# Substitutions in a minibinder against 5-hydroxyisourate hydrolase

The starting design is a 70-residue minibinder built from β-strands, and it has no reliably predicted position on its target, 5-hydroxyisourate hydrolase from Glomeromycetes. Every structure here, like every gain, loss or tie, is computed rather than measured.

Target sequence: MSTSRGPITCHVLDSSRGMPGKNIQVRLELREYSDNFDEQTETWKVVGQTYTNDDGRCPNLVSSDYKITLNNNSNANAIFRITFYTSKYFNELGQKSFYPYVQVIFEITDPNQHYHVPLLISPFSYTTYRGS

Starting design: GIEITTVNAGPNYRSEPTPRPLSADRLVLRFDNEDRETGERSARALLVHVEPDDSLRFLAATKDGRFPDQ

Co-folded model of the target and the binder:
């Protein structure tokens, strides 16, 4: 069986301990578009959900054959939201996290590329980065 | 270049990550932390490999930013 990765992946590192963020629930959602494009009423469709592995990665957050679809009626880019459920992870280490979960929202302009979303976590802060 | 965004819990906690490239595919992320309520300060440094897809592979962590790996 193939272990190839999907087009959207993530990686969680625990910066407070210098360890992978293992066994963290991660949910990926696609923003739904409507004729009334009002951010106060936006809705989200779940397109993938999994747990980080021993390396803190989700290679199959969506399946390898998942196709990113842009809004073909408006040239709009695809907007995704990843939710990292980090509180349980810290609680199992005997630590209290300020954040019940962390959300990262990002936009995809080229549906044929691979996108990787990193997250560095601690009980009182989180950090993302991007190469440019 | 690397864009870094950090969110801290409230005004009494600060964490300032500083990236330092070591090579084309390795960097150190140094986290300097301060709890302003207690005055306690700490630091951690993560050695990471940057893969071609921009994912990070964690290699090591130290408190002083020194890594024995060559």
């Amino acid at each position: 069986m193939s272990t190839s990765r999907g087009p959207i992946t993530c990686h969680v590192l625990d910066s407070s301990r210098g360890m992978p963020g293992k066994n963290i629930q991660v949910r990926l959602e696609l923003r739904e578009y409507s004729d009334n494009f009002d951010e106060q009423t936006e809705t989200w469709k779940v397109v993938g959900q999994t747990y980080t592995n021993d390396d803190g990665r989700c290679p199959n957050l969506v399946s390898s054959d998942y196709k990113i679809t842009l809004n073909n009626n408006s040239n709009a880019n695809a907007i995704f939201r990843i939710t990292f459920y980090t509180s349980k992870y810290f609680n199992e280490l005997g630590q209290k996290s300020f954040y019940p979960y962390v959300q990262v929202i990002f936009e995809i302009t080229d549906p044929n590329q691979h996108y990787h979303v990193p997250l560095l976590i601690s009980p009182f802060s989180y950090t993302t980065y991007r190469g440019s | 270049g690397i864009e870094i965004t950090t969110v801290n819990a409230g005004p009494n906690y600060r964490s300032e990550p500083t990236p330092r490239p070591l090579s084309a595919d390795r960097l150190v992320l140094r986290f300097d932390n301060e709890d302003r309520e207690t005055g306690e300060r700490s630091a951690r440094a993560l050695l990471v490999h940057v893969e071609p897809d921009d994912s990070l592979r964690f290699l090591a962590a130290t408190k002083d930013g020194r890594f024995p790996d060559q």

Each trial modifies the incumbent, the best design so far, and is compared with it.

## 1. G1L/A9L/F58L

Leucine replaces binder Gly1 in strand 1, Ala9 in a loop and Phe58 in strand 5, none of which has assignable contacts in the starting design. The predicted verdict is neutral. The variant also lacks a dependable placement, so contacts cannot explain the result. The starting design remains the incumbent.

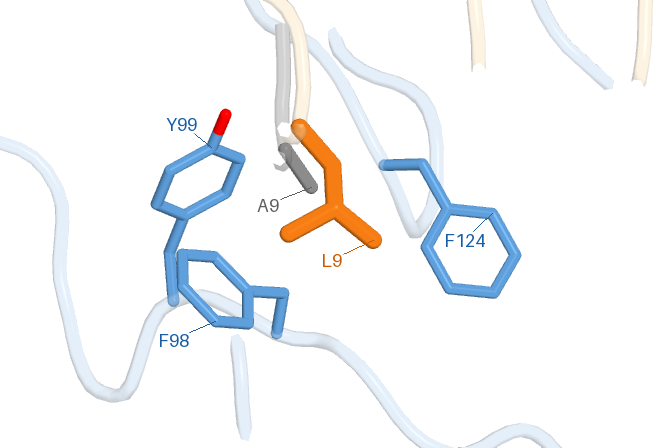
A9L beside target Phe98, Tyr99 and Phe124, with the old side chain gray, the new one orange and target residues blue. The close-ups each come from a single predicted structure, whose polar contacts are dashed; the text goes by what most predictions agree on, which may be fewer bonds.

## 2. I2L/I4F

Two isoleucines in binder strand 1, neither with defined contacts, become leucine and phenylalanine. Predicted affinity increases relative to the incumbent.

The binder now settles on the target: its Leu2 rests on target Tyr129, and its Phe4 lies against target Leu120, Thr127 and Tyr129. The broad ring plausibly anchors strand 1 on this largely nonpolar patch, though either substitution could be responsible. Both carry forward.

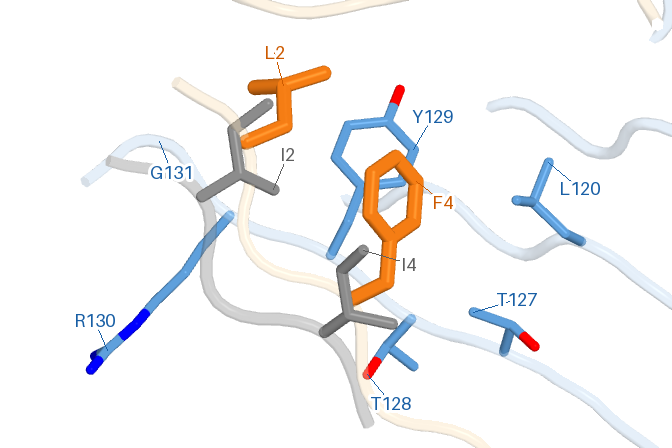
I4F and I2L with target Leu120 and Thr127 through Gly131.

## 3. L46Y/D54Y/L56N

Binder Leu46, in strand 4, contacts target Leu13, Ser15 and Gly18. In binder strand 5, Asp54 makes a backbone hydrogen bond to target Tyr129, while Leu56 leans on that tyrosine and bonds through its backbone to target His11 and Arg57. Modelled binding deteriorates sharply.

The variant cannot be placed with confidence and is dropped. Exchanging two leucines for a bulkier and a more polar residue may disrupt the hydrophobic packing.

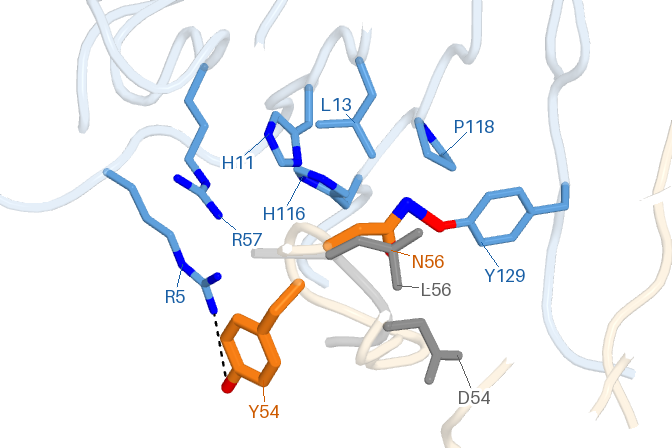
L56N and D54Y near target His11, Leu13, Arg57 and Tyr129.

## 4. Y13L/F31N/D53I

Binder Tyr13 (strand 2) meets target Phe124, binder Phe31 (strand 3) meets target Ser15, and binder Asp53 (a loop) grazes target Arg5, His114 and His116. In this variant, predicted recognition of the target is much poorer.

No dependable arrangement remains, and the incumbent stays. Removing two aromatic rings could cost both target contact and support for the binder's sheet.

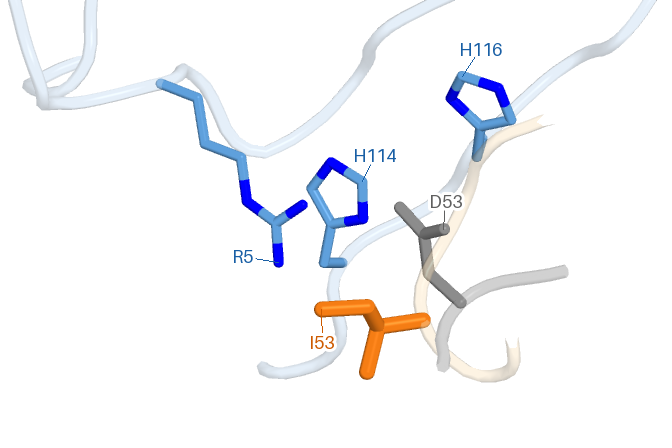
D53I beside target Arg5, His114 and His116.

## 5. A61S

Binder Ala61, in strand 5, only brushes target Gly18. Under A61S, the interface is predicted to become stronger.

Ser61 sits against target Gly18 and hydrogen-bonds to its backbone. Binder Arg44 gains a bond to the backbone of target Arg17, and binder Leu56 and Phe58 reach target Leu13 and Pro20, respectively. The hydroxyl probably helps by supplying a polar partner with little added bulk. A61S carries forward.

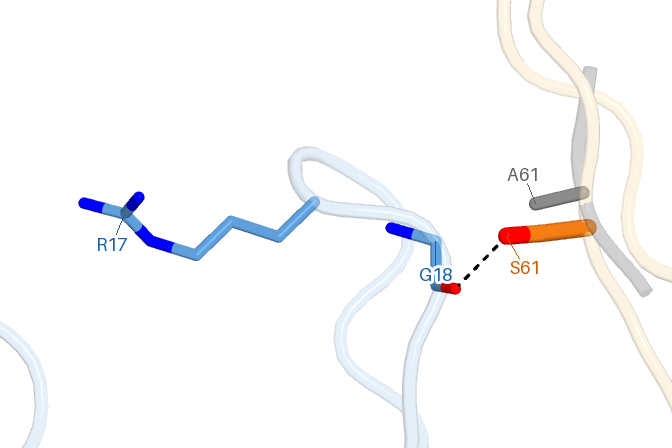
A61S beside target Arg17 and Gly18.

## 6. T5H/F31Q/L56N

Binder Thr5 pairs backbone to backbone with target Thr128. Binder Phe31 contacts target Ser15 and Leu120, and binder Leu56 contacts target Leu13 and Tyr129. The computed verdict is a large loss.

The complex loses its defined geometry, and the incumbent holds. As in trials 3 and 4, an amide replaces a hydrophobic side chain at position 31 or 56, suggesting that these sites need nonpolar packing, although neither is tested alone.

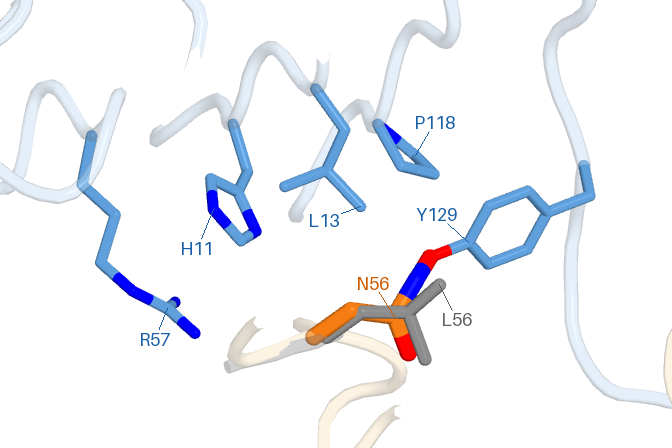
L56N among target His11, Leu13, Arg57, Pro118 and Tyr129.

## 7. E3R/F4N/F31D

Binder Glu3 pairs with the backbone of target Arg130. Binder Phe4 covers target Leu120, Thr127 and Tyr129, while binder Phe31 touches target Ser15 and Leu120. Predicted affinity decreases steeply from that of the incumbent.

The variant has no trustworthy placement and is discarded. A likely cause is that both rings around target Leu120 give way to small polar groups, which are costly to bury.

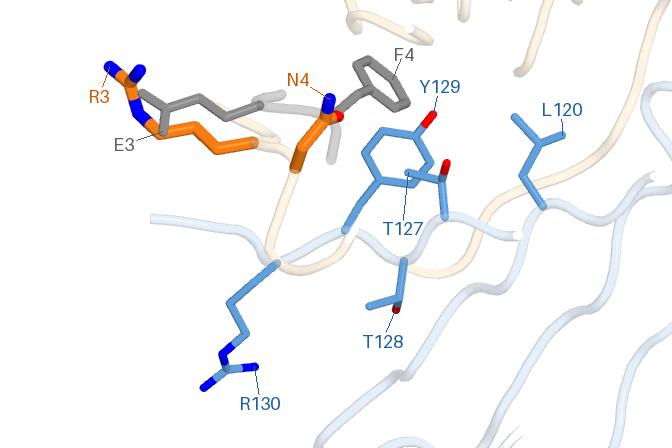
F4N and E3R with target Leu120 and Thr127 through Arg130.

## 8. T6Q/D53W

Binder Thr6, in strand 1, hydrogen-bonds to target Thr127. Binder Asp53 forms a salt bridge with target Arg5 and touches target His114. Computed binding deteriorates markedly.

Gln6 still bonds to target Thr127, and Trp53 lies against target Arg5 and His114 without the charge pairing. Losing that pairing, or threonine's preference for strands, may outweigh a new salt bridge between binder Glu51 and target Arg57. Neither substitution is kept.

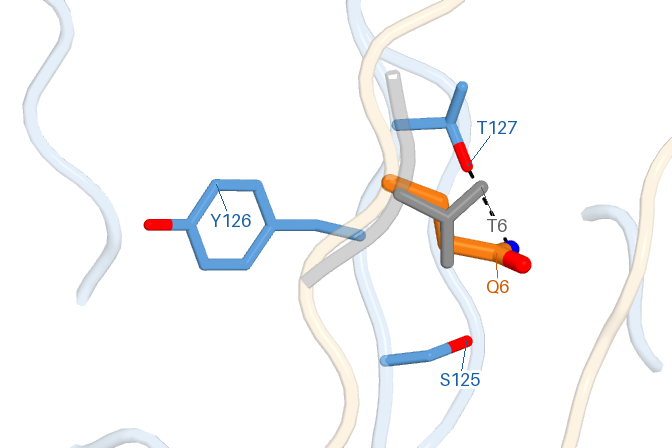
T6Q beside target Ser125, Tyr126 and Thr127.

## 9. L2V/F4L/R44M

Binder Leu2 and Phe4 share target Tyr129, with the ring also reaching target Leu120 and Thr127. Binder Arg44, in strand 4, lies along target Arg17 and bonds to the backbone of target Ser16 and Arg17. In this variant, modelled recognition is better.

Met44 trades those bonds for packing against target Ser15, Arg17 and Gly18, perhaps relieving repulsion between the two arginines. Val2 and Leu4 retain target Tyr129. Leu4 no longer reaches target Leu120, but binder Leu29 now does. All three substitutions carry forward.

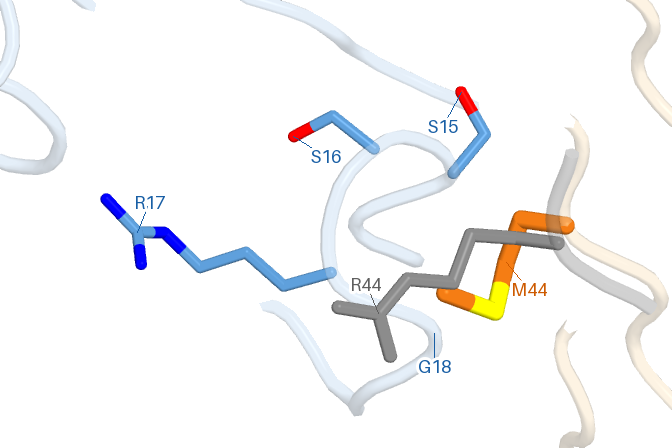
R44M beside target Ser15, Ser16, Arg17 and Gly18.

## 10. V2L/T18R/F58L

Binder Val2 touches target Tyr129, binder Thr18 in strand 2 has no persistent target partner, and binder Phe58 spans target Leu13, Gly18, Met19 and Pro20. Under these substitutions, the interface is expected to become neither stronger nor weaker.

Leu2 keeps target Tyr129, Arg18 remains unengaged, and Leu58 holds only target Leu13 and Met19. Leucine may preserve enough nonpolar contact, though shifts elsewhere, including a new hydrogen bond from binder Ser15 to target Ser125, complicate the reading. The incumbent is unchanged.

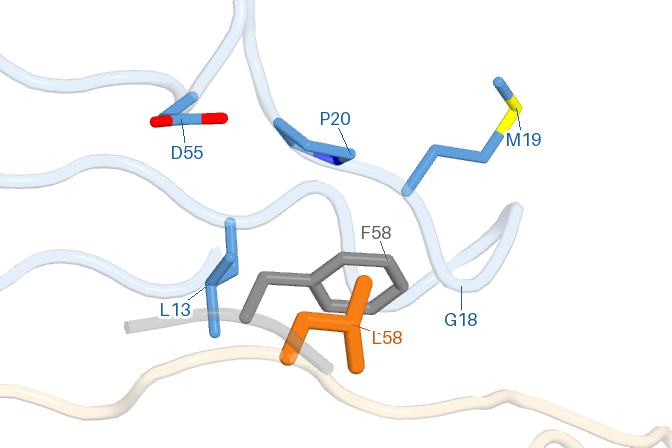
F58L near target Leu13, Gly18, Met19 and Pro20.

## 11. V2I/N8H/S61L

Binder Val2 contacts target Tyr129, binder Asn8 in strand 1 makes a backbone hydrogen bond to target Tyr99, and binder Ser61 bonds to the backbone of target Gly18. The predicted verdict is a heavy loss.

Ile2 keeps its contact, and His8 packs against target Phe98, Tyr99 and Tyr126. However, binder Ala9 loses its bonds to target Tyr99 and Phe124, and Leu61 cannot make serine's hydrogen bond. The new contacts apparently fail to repay those given up. The variant is set aside.

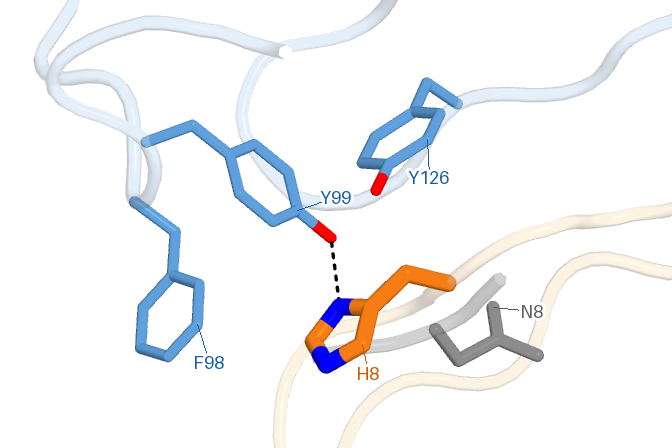
N8H with target Phe98, Tyr99 and Tyr126, the old binder superimposed on the new pose.

## 12. M44R

Binder Met44, which lies against target Ser15, Arg17 and Gly18, returns to arginine. With the incumbent as reference, computed affinity decreases.

Arg44 touches target Arg17 and bonds to its backbone, but contact with target Ser15 and Gly18 disappears at this position. Binder Leu29 also leaves target Leu120. This single substitution suggests that neutral packing suits the site better than a positive charge with a hydrogen bond, and it supports a role for R44M in trial 9. Met44 stays.

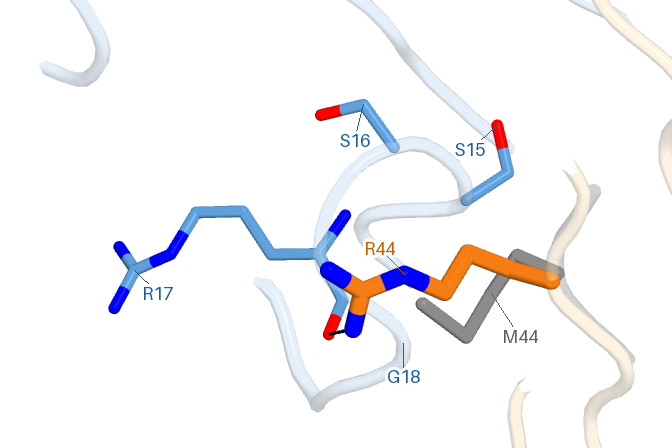
M44R beside target Ser15, Ser16, Arg17 and Gly18.

## 13. V2I/T5V/V7T

Along binder strand 1, Val2 touches target Tyr129, Thr5 pairs with the backbone of target Thr128, and Val7 both pairs with and rests on target Tyr126. Predicted binding deteriorates greatly.

Ile2 and Val5 keep the earlier contacts, but Thr7 leaves target Tyr126 to hydrogen-bond with target Thr127. Binder Thr6 and Asn8 acquire backbone bonds to target Thr128 and Tyr126, respectively, suggesting a less favorable alignment of the paired strands. The incumbent stands.

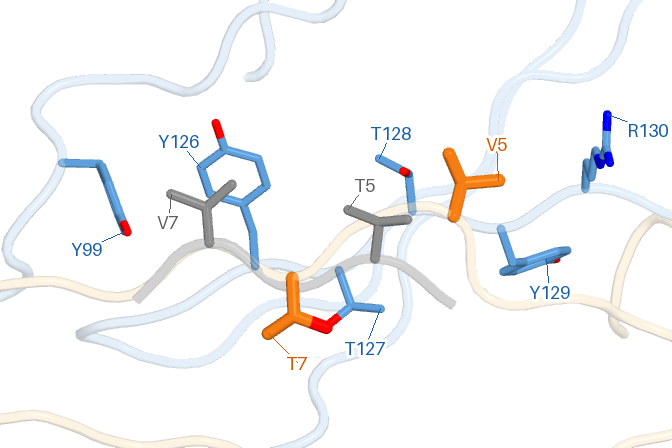
T5V and V7T with target Tyr99 and Tyr126 through Arg130.

## 14. V2L/L4F/P17V

Binder Val2 contacts target Tyr129, binder Leu4 contacts target Thr127 and Tyr129, and binder Pro17 in strand 2 skims target Thr127. In this variant, predicted recognition is better.

Leu2 holds target Tyr129, Phe4 extends to target Leu120, and binder Leu56 gains packing against target His11. Val17 remains marginal to the interface. The ring may fill its site more completely, and valine may suit a strand better than proline, but their effects are not separated. All three carry forward.

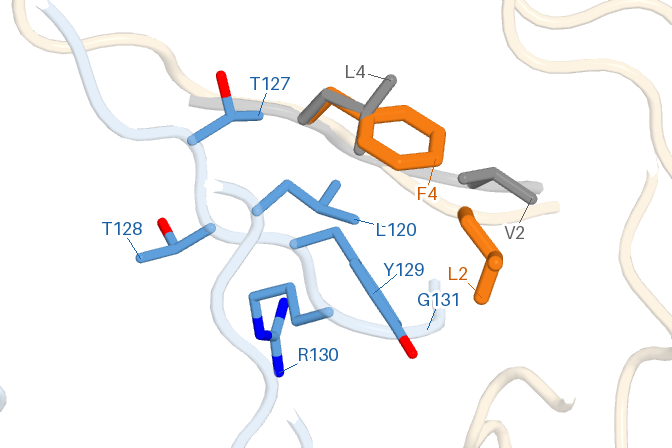
L4F and V2L with target Leu120 and Thr127 through Gly131.

## 15. F4V/F58Q

Binder Phe4 covers target Leu120, Thr127 and Tyr129, and binder Phe58 covers target Gly18, Met19 and Pro20. Under F4V/F58Q, the modelled interface becomes much weaker.

Val4 scarcely reaches the target, while Gln58 offers only a hydrogen bond to the backbone of target Gly18. Since leucine is tolerated at each position in earlier trials, these replacements probably remove too much nonpolar surface. Both phenylalanines stay.

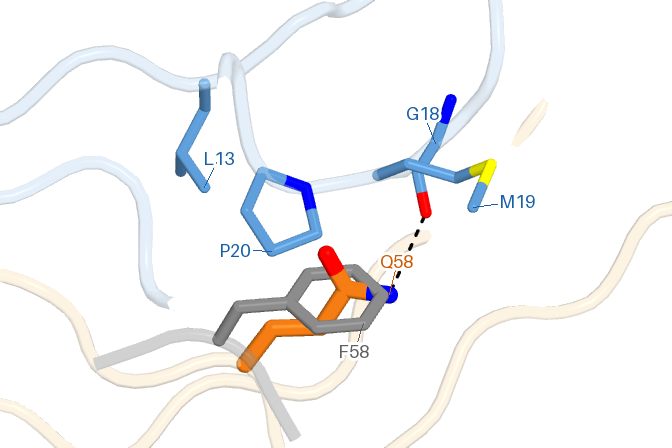
F58Q beside target Leu13, Gly18, Met19 and Pro20.

## 16. G1Q/S55L/L56Q

Binder Gly1 pairs with target Ser132, and binder Ser55 in strand 5 bonds to target Arg57 and touches target His116. Binder Leu56 nestles among target His11, Leu13 and Tyr129, with a backbone bond to target Arg57. The computed verdict is a large loss.

The binder's position becomes uncertain, and the variant is dropped. A polar residue at position 56 is again a suspect, though losing the Ser55 hydroxyl or changing Gly1 may contribute.

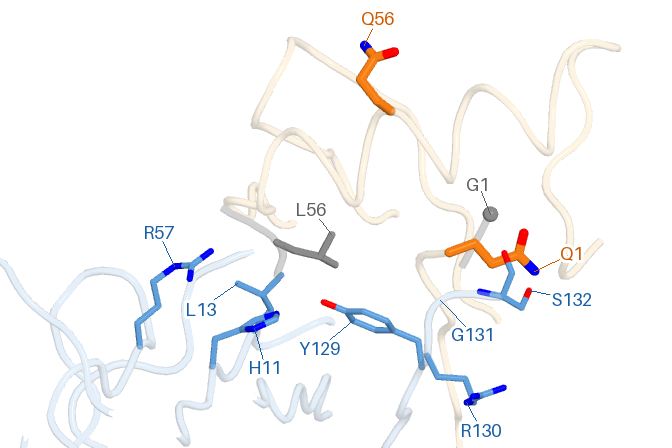
G1Q and L56Q near target His11, Leu13, Arg57, Tyr129 and Ser132, the variant superimposed on the earlier design's pose.

## 17. A9I/M44T

Binder Ala9 fits against target Phe98, Tyr99 and Phe124, making backbone hydrogen bonds to the latter two. Binder Met44 contacts target Arg17 and Gly18. Predicted affinity falls far below the incumbent's.

Ile9 keeps the backbone bond to target Phe124 but no longer packs against it, and binder positions 8 and 9 both lose their bonds to target Tyr99. Thr44 bonds to the backbone of target Ser15 but gives up target Gly18. Isoleucine may crowd the loop, threonine may be too short, or both. Neither is kept.

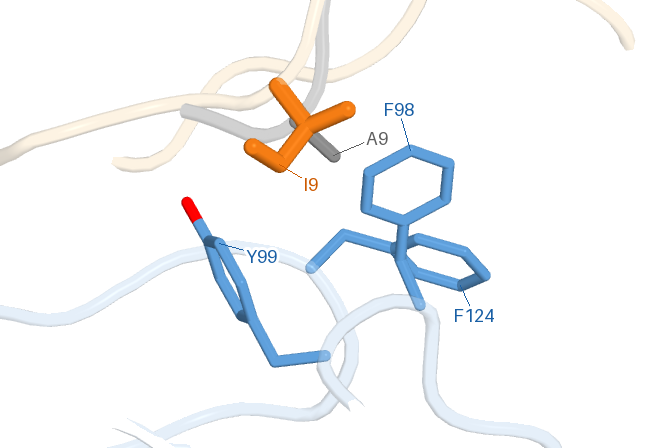
A9I beside target Phe98, Tyr99 and Phe124.

## The resulting design and the target's preferences

The best design overall comes from trial 14. It carries I2L/I4F/P17V/R44M/A61S, has a confidently modelled interface and is predicted to bind far better than the start.

Final design: GLEFTTVNAGPNYRSEVTPRPLSADRLVLRFDNEDRETGERSAMALLVHVEPDDSLRFLASTKDGRFPDQ

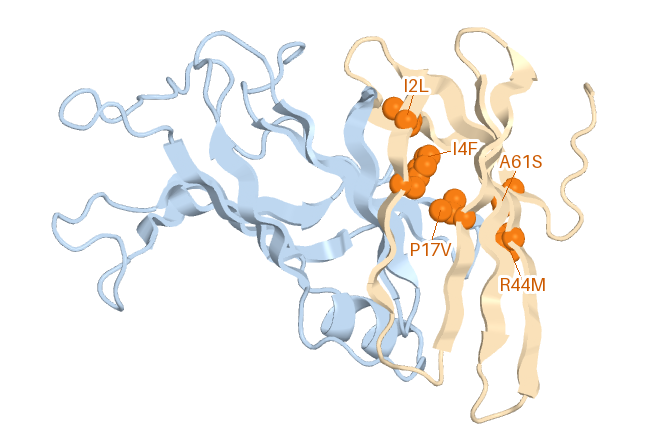
The whole final complex, with the target pale blue, the binder pale orange and side chains that differ from the start as orange spheres.

The predictions favor a binder whose first strand pairs with the target's last, joining binder positions 1, 3, 5 and 7 to the backbone of target Ser132, Arg130, Thr128 and Tyr126. Around this pairing they favor hydrophobic side chains: binder Leu2, Phe4 and Leu56 around target Tyr129, binder Phe31 on target Leu120, binder Leu46 on target Leu13, and binder Phe58 over target Met19 and Pro20. Leucine appears tolerable at binder positions 4 and 58.

The most direct evidence concerns the surface around target Arg17 and Gly18, where single substitutions favor serine's small hydroxyl at binder position 61 and neutral methionine over arginine at 44. Grouped substitutions suggest keeping binder Ala9 small, Val7 nonpolar and Asp53 acidic opposite target Arg5. They also argue against polar replacements at binder positions 4, 31, 56 and 58, and against extra contacts that come at the expense of established backbone pairing.